User: How does a nanobody grip a helix that exposes greasy phenylalanine and leucine side chains right beside charged and polar ones? The target is Sister chromatid cohesion protein 1 from Saccharomyces cerevisiae.

Target sequence: MASKAIVQMAKILRKELSEEKEVIFTDVLKSQANTEPENITKREASRGFFDILSLATEGCIGLSQTEAFGNIKIDAKPALFERFI

Starting nanobody: QVQLQESGGGLVQAGGSLRLSCAASGSTSNIIFMGWYRQAPGKEREFVAGISSDGDTLYADSVKGRFTISRDNDTVYLQMNSLKPEDTAVYYCAAYVLGSGRSRDVNRYWGQGTQVTVSS

Predicted structure:
């Protein structure tokens, strides 16, 4: 059903969003890649972004972003904690 | 900075087809995702379809099997088949660009929109 990458992203988000009301996408990328932000590759960012958008379309998370800034904020919806067994 | 130009909208009868195009220009080397959103009168803008820089595609459930997204370099196409009156909306191209600064913020850019009207 869900790809390995999407399942792994959901696992990371469950952990982080159990402690915080919202997280920043680039911080999630830093944690996933275990590296400094400037070392995050285009490919890693593209994969991570695809995964969070996929989770959003499944109703697992909410995404918000101001038009003036590029920060993508992620918040949990109940399905995030229920679906990916 | 990235500029997006949509084209291909128009008036079509239900069951018909349209092909939208979105050309990106400017600093396009770090585009990580391009896609289409739509907004019908009185409704919020909603995701329709998108394609990552790796070529992976994503579709909203309401358009799966009817719409196909594809990309050629910095131009994205949305082939819309079996159109329904409920597909009537302004369709907006979006591009997500990875910032070159230390924070690696992701910036979102919008086109000006192209009207799609599906008559019954």
């Amino acid at each position: 059903m869900a790809s390995k990458a999407i399942v792994q992203m959901a696992k990371i988000l469950r952990k982080e969003l159990s402690e915080e009301k919202e997280v920043i996408f680039t911080d999630v990328l830093k944690s996933q890649a275990n590296t400094e932000p400037e070392n995050i590759t285009k490919r890693e960012a593209s994969r991570g972004f695809f995964d969070i958008l996929s989770l959003a379309t499944e109703g697992c998370i909410g995404l918000s972003q101001t038009e003036a800034f590029g920060n993508i904020k992620i918040d949990a919806k109940p399905a995030l904690f229920e679906r990916f067994i | 900075q990235v500029q997006l130009q949509e084209s291909g909208g128009g008036l079509v009868q239900a069951g018909g087809s349209l092909r939208l195009s979105c050309a990106a220009s400017g600093s396009t080397s770090n585009i990580i995702f391009m896609g289409w959103y739509r907004q019908a009168p009185g409704k919020e803008r909603e995701f329709v379809a998108g394609i990552s820089s790796d070529g992976d595609t994503l579709y909203a459930d309401s358009v799966k099997g009817r719409f196909t997204i594809s990309r050629d370099n910095d131009t994205v196409y949305l082939q819309m088949n079996s159109l329904k009156p409920e597909d009537t909306a302004v369709y907006y191209c979006a591009a997500y660009v990875l910032g070159s600064g230390r924070s690696r913020d992701v910036n979102r850019y919008w086109g000006q929109g192209t009207q799609v009207t599906v008559s019954s």

Model: It has to cover the hydrophobic surface while finding partners for any polar groups it buries. All structures and binding changes here come from a model's predictions of each interface, not from measurements. Numbering runs sequentially along each chain, without an antibody scheme. Swaps are always in the binder and are made on the template, the best design so far.

User: What do I32L, D56I and Y96W do?

Model: In CDR1, I32 rests on target A45, S46 and F49. In CDR2, D56 meets target F50, and in CDR3, Y96 spans target F49 and I72. Predicted affinity falls sharply. L32 loses F49, W96 loses I72, and the binder's framework F47 leaves target L53 and T57. The new shapes probably seat poorly despite being hydrophobic.

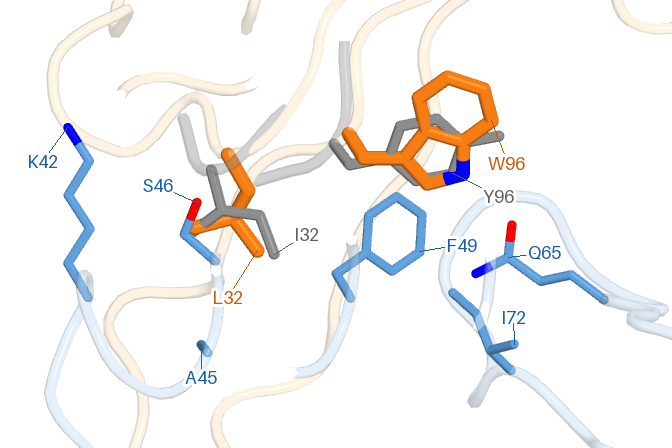
I32L and Y96W near target A45, S46, F49 and I72, with old side chains gray, new ones orange and target residues blue. In every panel, a dashed line is a polar contact in that particular model; some don't hold up in repeat predictions, and the text doesn't count them.

User: And S52R, L98M and R104K?

Model: S52 grazes target S46 and F50, and L98 touches target A45. R104 lies along target P37 and E38 and hydrogen-bonds to the I40 backbone. This design is far less likely to bind, by the model. It has no reliable placement, so contacts cannot explain why.

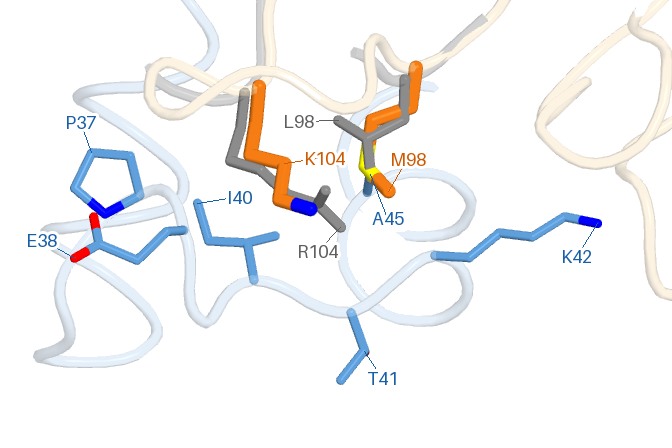
R104K and L98M beside target P37, E38, I40 and A45.

User: How about T57L with D105N?

Model: Both are peripheral: binder T57 brushes target F50, and D105 brushes target T26 and N71. The pair is computed to be favorable and enters the template. N105 now also grazes target F69, and binder F33 reaches F50. Removing a charge beside the target loop may help, though neither swap is tested alone.

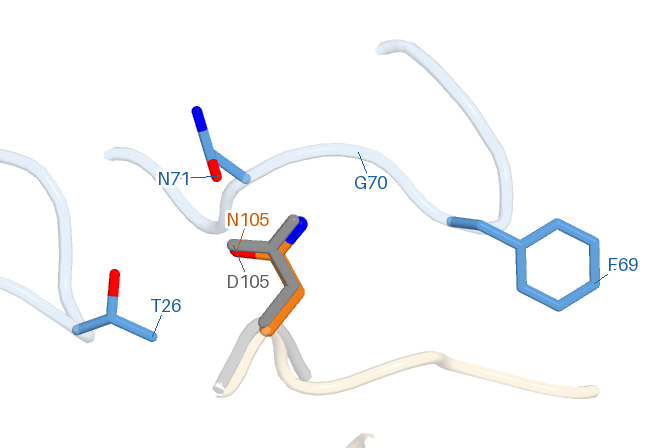
D105N among target T26, F69, G70 and N71.

User: What comes of S52N, Y96I and N107F?

Model: S52 skims target S46 and F50, while Y96 sits on target F49 and N107 on target F69. The design is predicted to bind more weakly. N52 settles against F50 and the other two keep their partners, but binder I32 loses F49 and binder F33 loses F50. The cost may lie in that loosened CDR1 packing.

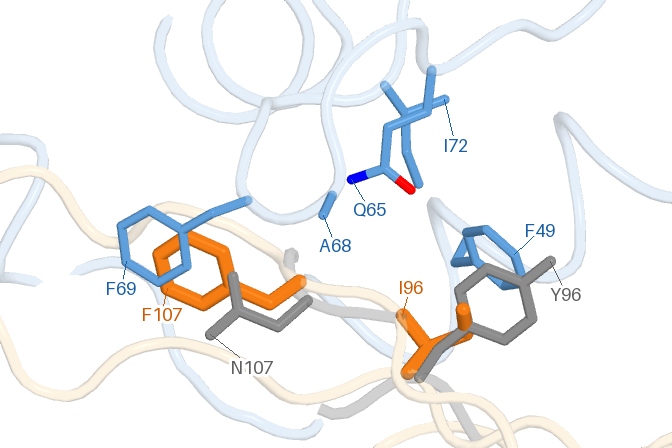
N107F and Y96I with target F49, F69 and I72.

User: What about L57V, L58D and Y109L?

Model: L57 hardly reaches target F50, L58 nestles among target F50, L53, S54 and T57, and Y109 leans on target F69. A much weaker binder is expected. D58 hydrogen-bonds to S54 and T57 but gives up L53, and L109 has no lasting contact. Burying a carboxylate on a largely greasy patch probably costs more than those bonds repay.

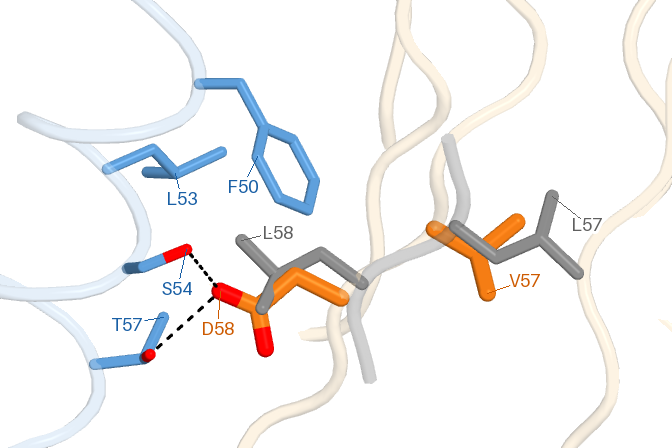
L58D and L57V facing target F50, L53, S54 and T57.

User: How do S103Y and R104K fare?

Model: S103 lightly touches target T26 and P37, and R104 holds target P37, E38 and the I40 backbone. Predicted affinity is about the same, so the template stays. Y103 only grazes P37, and K104 keeps the packing without the hydrogen bond, suggesting that this bond is dispensable here.

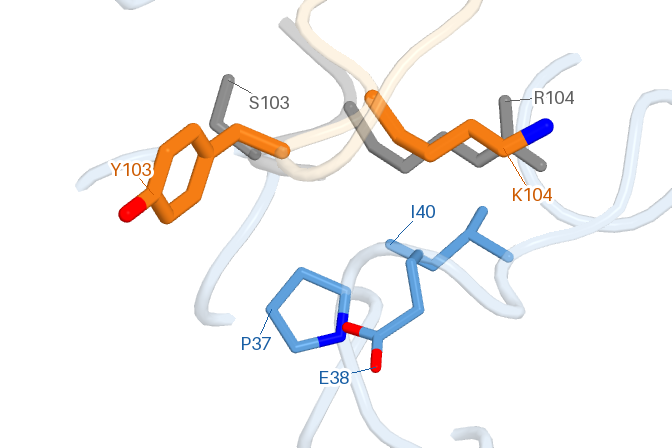
R104K and S103Y near target P37, E38 and I40.

User: Suppose the swaps are D54E, N107F and Y109L.

Model: D54 forms a salt bridge with target R43, while N107 and Y109 both contact target F69. This design is predicted to bind more tightly and becomes the template. The longer E54 keeps the bridge and also lies against R43, a plausible source of the gain. F107 and L109 both meet F69. Each appeared earlier in a losing design, so a group's result need not apply to every member.

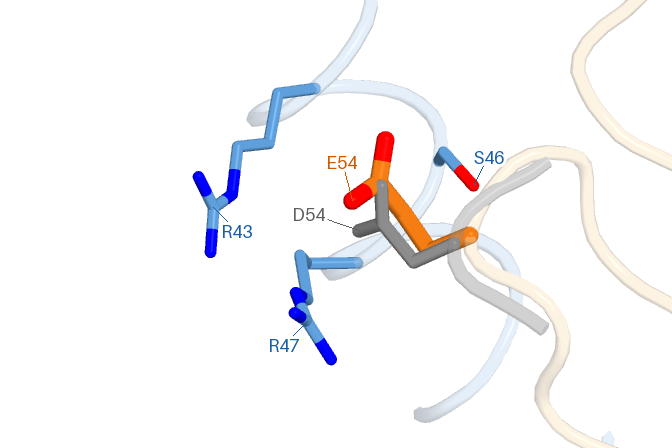
D54E beside target R43, S46 and R47.

User: What happens with S52N, Y96I and R102I?

Model: S52 sits at the fringe of target S46 and F50, Y96 covers target F49 and I72, and R102 brushes target P37 and E38. The change is computed to be roughly neutral and is not kept. N52 hydrogen-bonds to S46, I96 retains both partners, and I102 makes no steady contact. Losses elsewhere, including binder I32 on F49, may offset the new bonds.

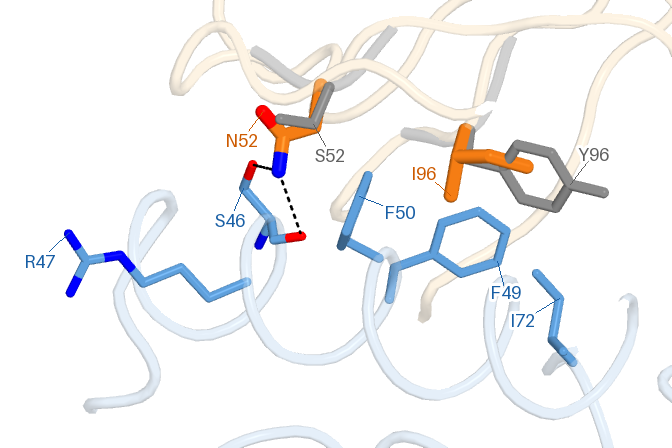
Y96I and S52N with target S46, F49, F50 and I72.

User: And S29I, L58I, L98T and R108K?

Model: The S29 backbone bonds to target K42, L58 fills the patch around target L53, L98 touches target A45, and R108 engages target Q65. Predicted affinity drops steeply. I29 and K108 keep their backbone bonds, but I58 loses target S54 and T98 scarcely reaches A45. Side chains that branch near the backbone may fit these spots poorly.

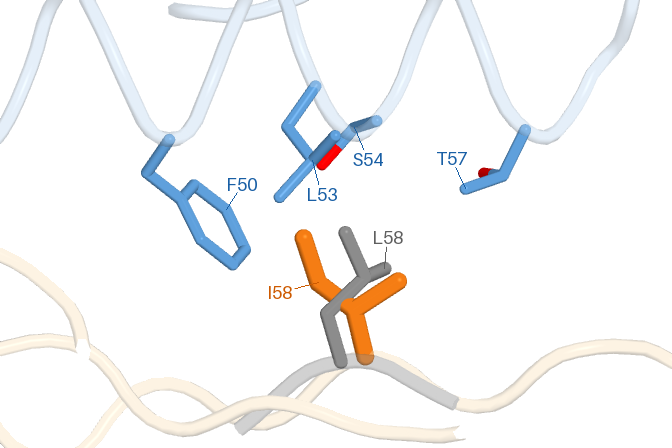
L58I against target F50, L53, S54 and T57.

User: What do N30Y, L58F and R102S give?

Model: N30 grazes target K42, L58 contacts target F50, L53, S54 and T57, and R102 skims target P37 and E38. The result is less likely to bind, by the model. Y30 now rests on K42, while F58 and S102 keep the same neighbors, so the contacts leave the decline unexplained.

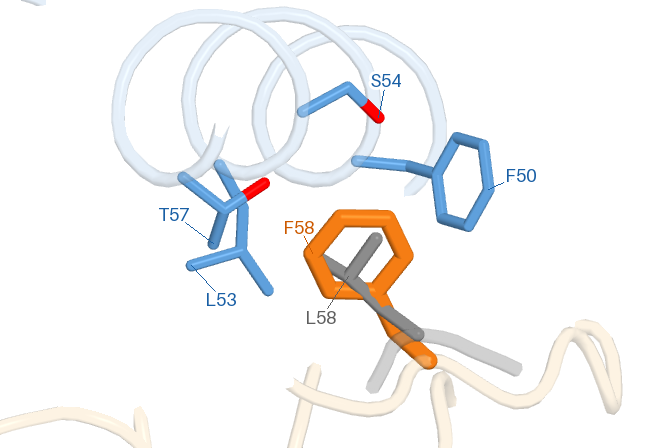
L58F with target F50, L53, S54 and T57.

User: How about F33L, S52N, Y96I and R104Q?

Model: F33 lies on target F49 and L53, S52 brushes target S46 and F50, and Y96 covers target F49 and I72. R104 holds target P37, E38 and I40. Predicted affinity rises, and all four swaps join the template. L33 keeps only L53, I96 keeps both partners, and Q104 rests on I40 and bonds to its backbone. N52 bonds to S46 and presses on F50, while binder S53 and N105 gain bonds to target S46 and N71, respectively. Earlier designs with S52N and Y96I brought no gain, so the benefit probably depends on F33L, R104Q or the combination.

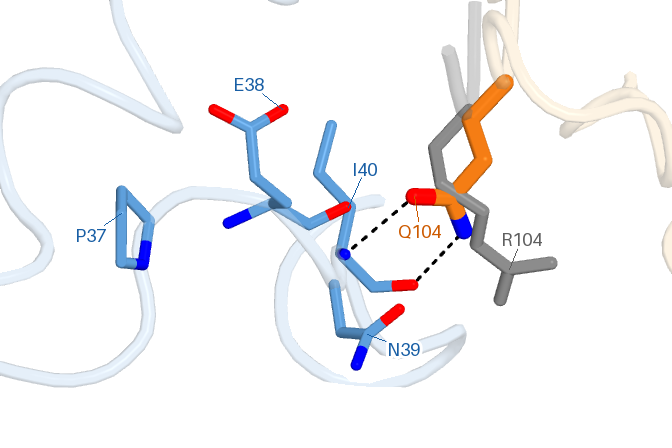
R104Q along target P37, E38, N39 and I40.

User: What follows from S29T, L33I, S53T and R108M?

Model: S29, S53 and R108 hydrogen-bond to target K42, S46 and Q65, respectively, and L33 touches target L53. The set is computed to be strongly unfavorable. I33 adds target F49 and F50, and M108 also reaches F49, but T53 and binder N52 each lose a bond to S46. Extra greasy contact apparently cannot make up for a disturbed polar network.

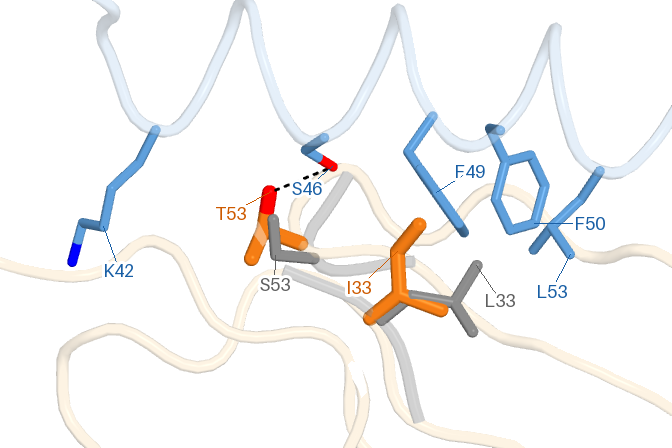
L33I and S53T near target S46, F49, F50 and L53.

User: And I32V, L58D, N105Y and R108N?

Model: I32 sits on target A45, S46 and F49, and L58 on the patch around target L53. N105 bonds to target F69 and N71, and R108 to target Q65. This is expected to be a far weaker binder. The nanobody shifts, putting V32 on target K42, Y105 on target I40 and A45, and N108 on F69, while D58 retains only target F50. Weakening two hydrophobic anchors together may let it slide.

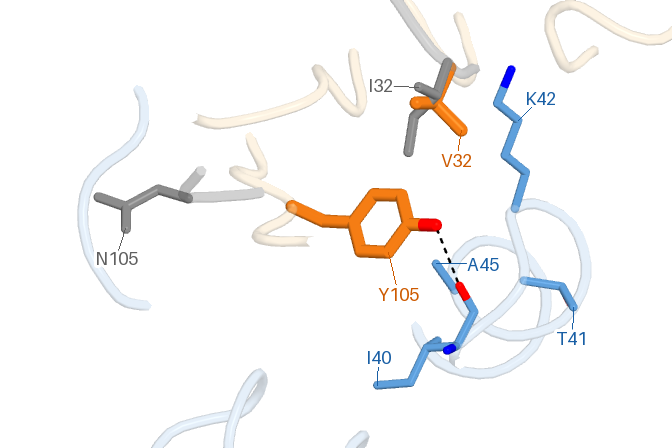
N105Y and I32V near target I40, K42 and A45, with the old binder overlaid on the new pose.

User: What about I32L, N52S and F107M?

Model: I32 contacts target A45, S46 and F49, N52 engages target S46 and F50, and F107 leans on target F69. The design is predicted to bind much more weakly. M107 keeps F69, but L32 trades F49 for target K42, and S52 loses the S46 bonds. Both designs with L32 miss F49, suggesting that isoleucine's shape matters.

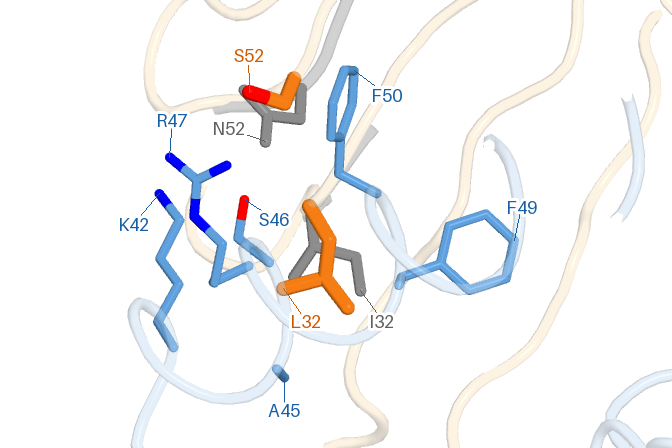
I32L and N52S beside target K42, S46, F49 and F50.

User: How do E54G, D56L, L58Y and R108E turn out?

Model: E54 pairs with target R43 and R47, D56 and L58 share target F50, and the R108 backbone bonds to target Q65. By the model, binding becomes far less likely. No dependable arrangement emerges, so lost salt bridges and crowding by tyrosine are only guesses at the cause.

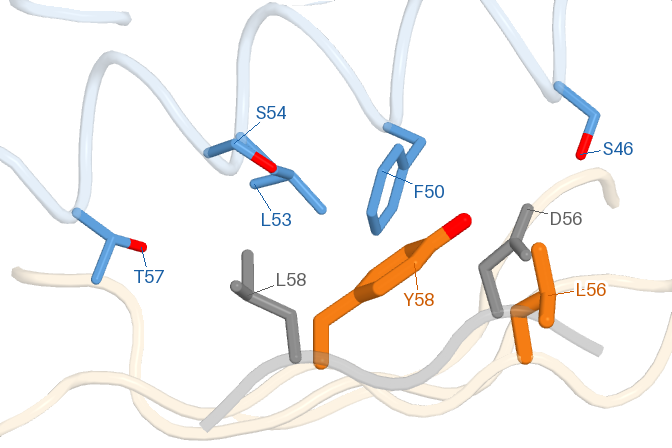
L58Y and D56L near target F50, L53, S54 and T57.

User: And E54D, L58R, Q104R and N105L?

Model: E54 bridges target R43 and R47, L58 covers the patch around target L53, Q104 holds target I40, and N105 bonds to target F69 and N71. Predicted affinity falls a long way. D54 reaches only R43, R58 bonds to target S54 but leaves L53, and L105 loses its hydrogen bonds. R104 regains target P37 and E38, which is probably too little to compensate.

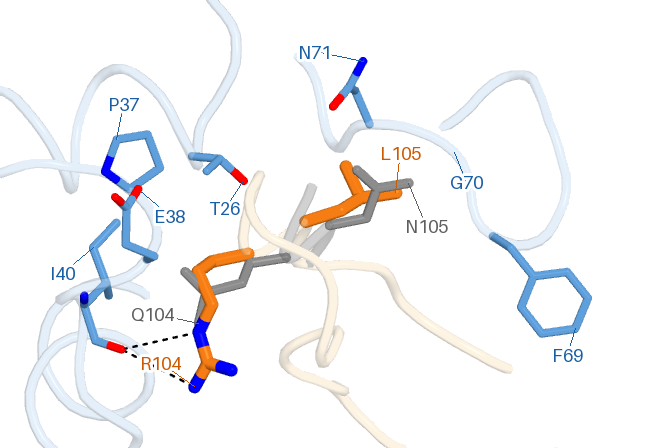
Q104R and N105L with target P37, E38, I40, F69 and N71.

User: Which design comes out best overall?

Model: The one carrying F33L, S52N, D54E, T57L, Y96I, R104Q, D105N, N107F and Y109L. It is predicted to bind far more tightly than the start, and its interface is modelled with confidence.

Its sequence is: QVQLQESGGGLVQAGGSLRLSCAASGSTSNIILMGWYRQAPGKEREFVAGINSEGDLLYADSVKGRFTISRDNDTVYLQMNSLKPEDTAVYYCAAIVLGSGRSQNVFRLWGQGTQVTVSS

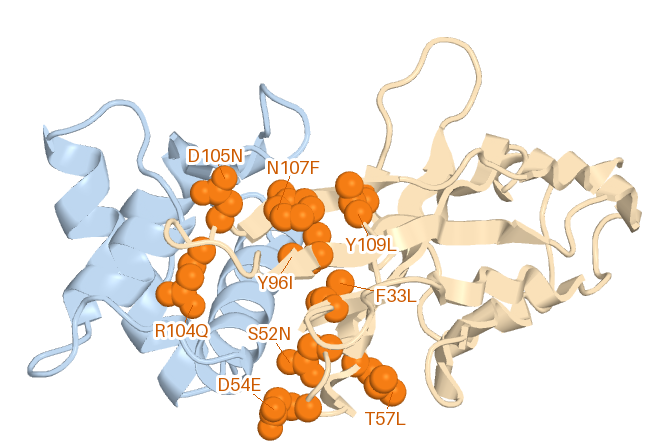
The whole final complex, with the target pale blue, the binder pale orange and side chains that differ from the start as orange spheres.

User: So what does this target want from a binder?

Model: The predictions favor well-fitted hydrophobic side chains over target F49, F50 and L53, supplied by binder I32, L33, L58, I96 and framework F47. Beside that core, they favor small polar groups, binder N52 and S53, bonding to target S46, and an acid as long as binder E54 to reach target R43 and R47. In CDR3, neutral amides at 104 and 105 suit the target's I40 backbone and N71, while binder F107 and L109 cover target F69.

They argue against charge or a different shape at binder position 58, against replacing binder I32, and against trading the bonds to target S46 for more hydrophobic contact. Every design that replaces binder R108 also loses ground. Because the swaps always come in groups, these preferences are inferences and not isolated effects.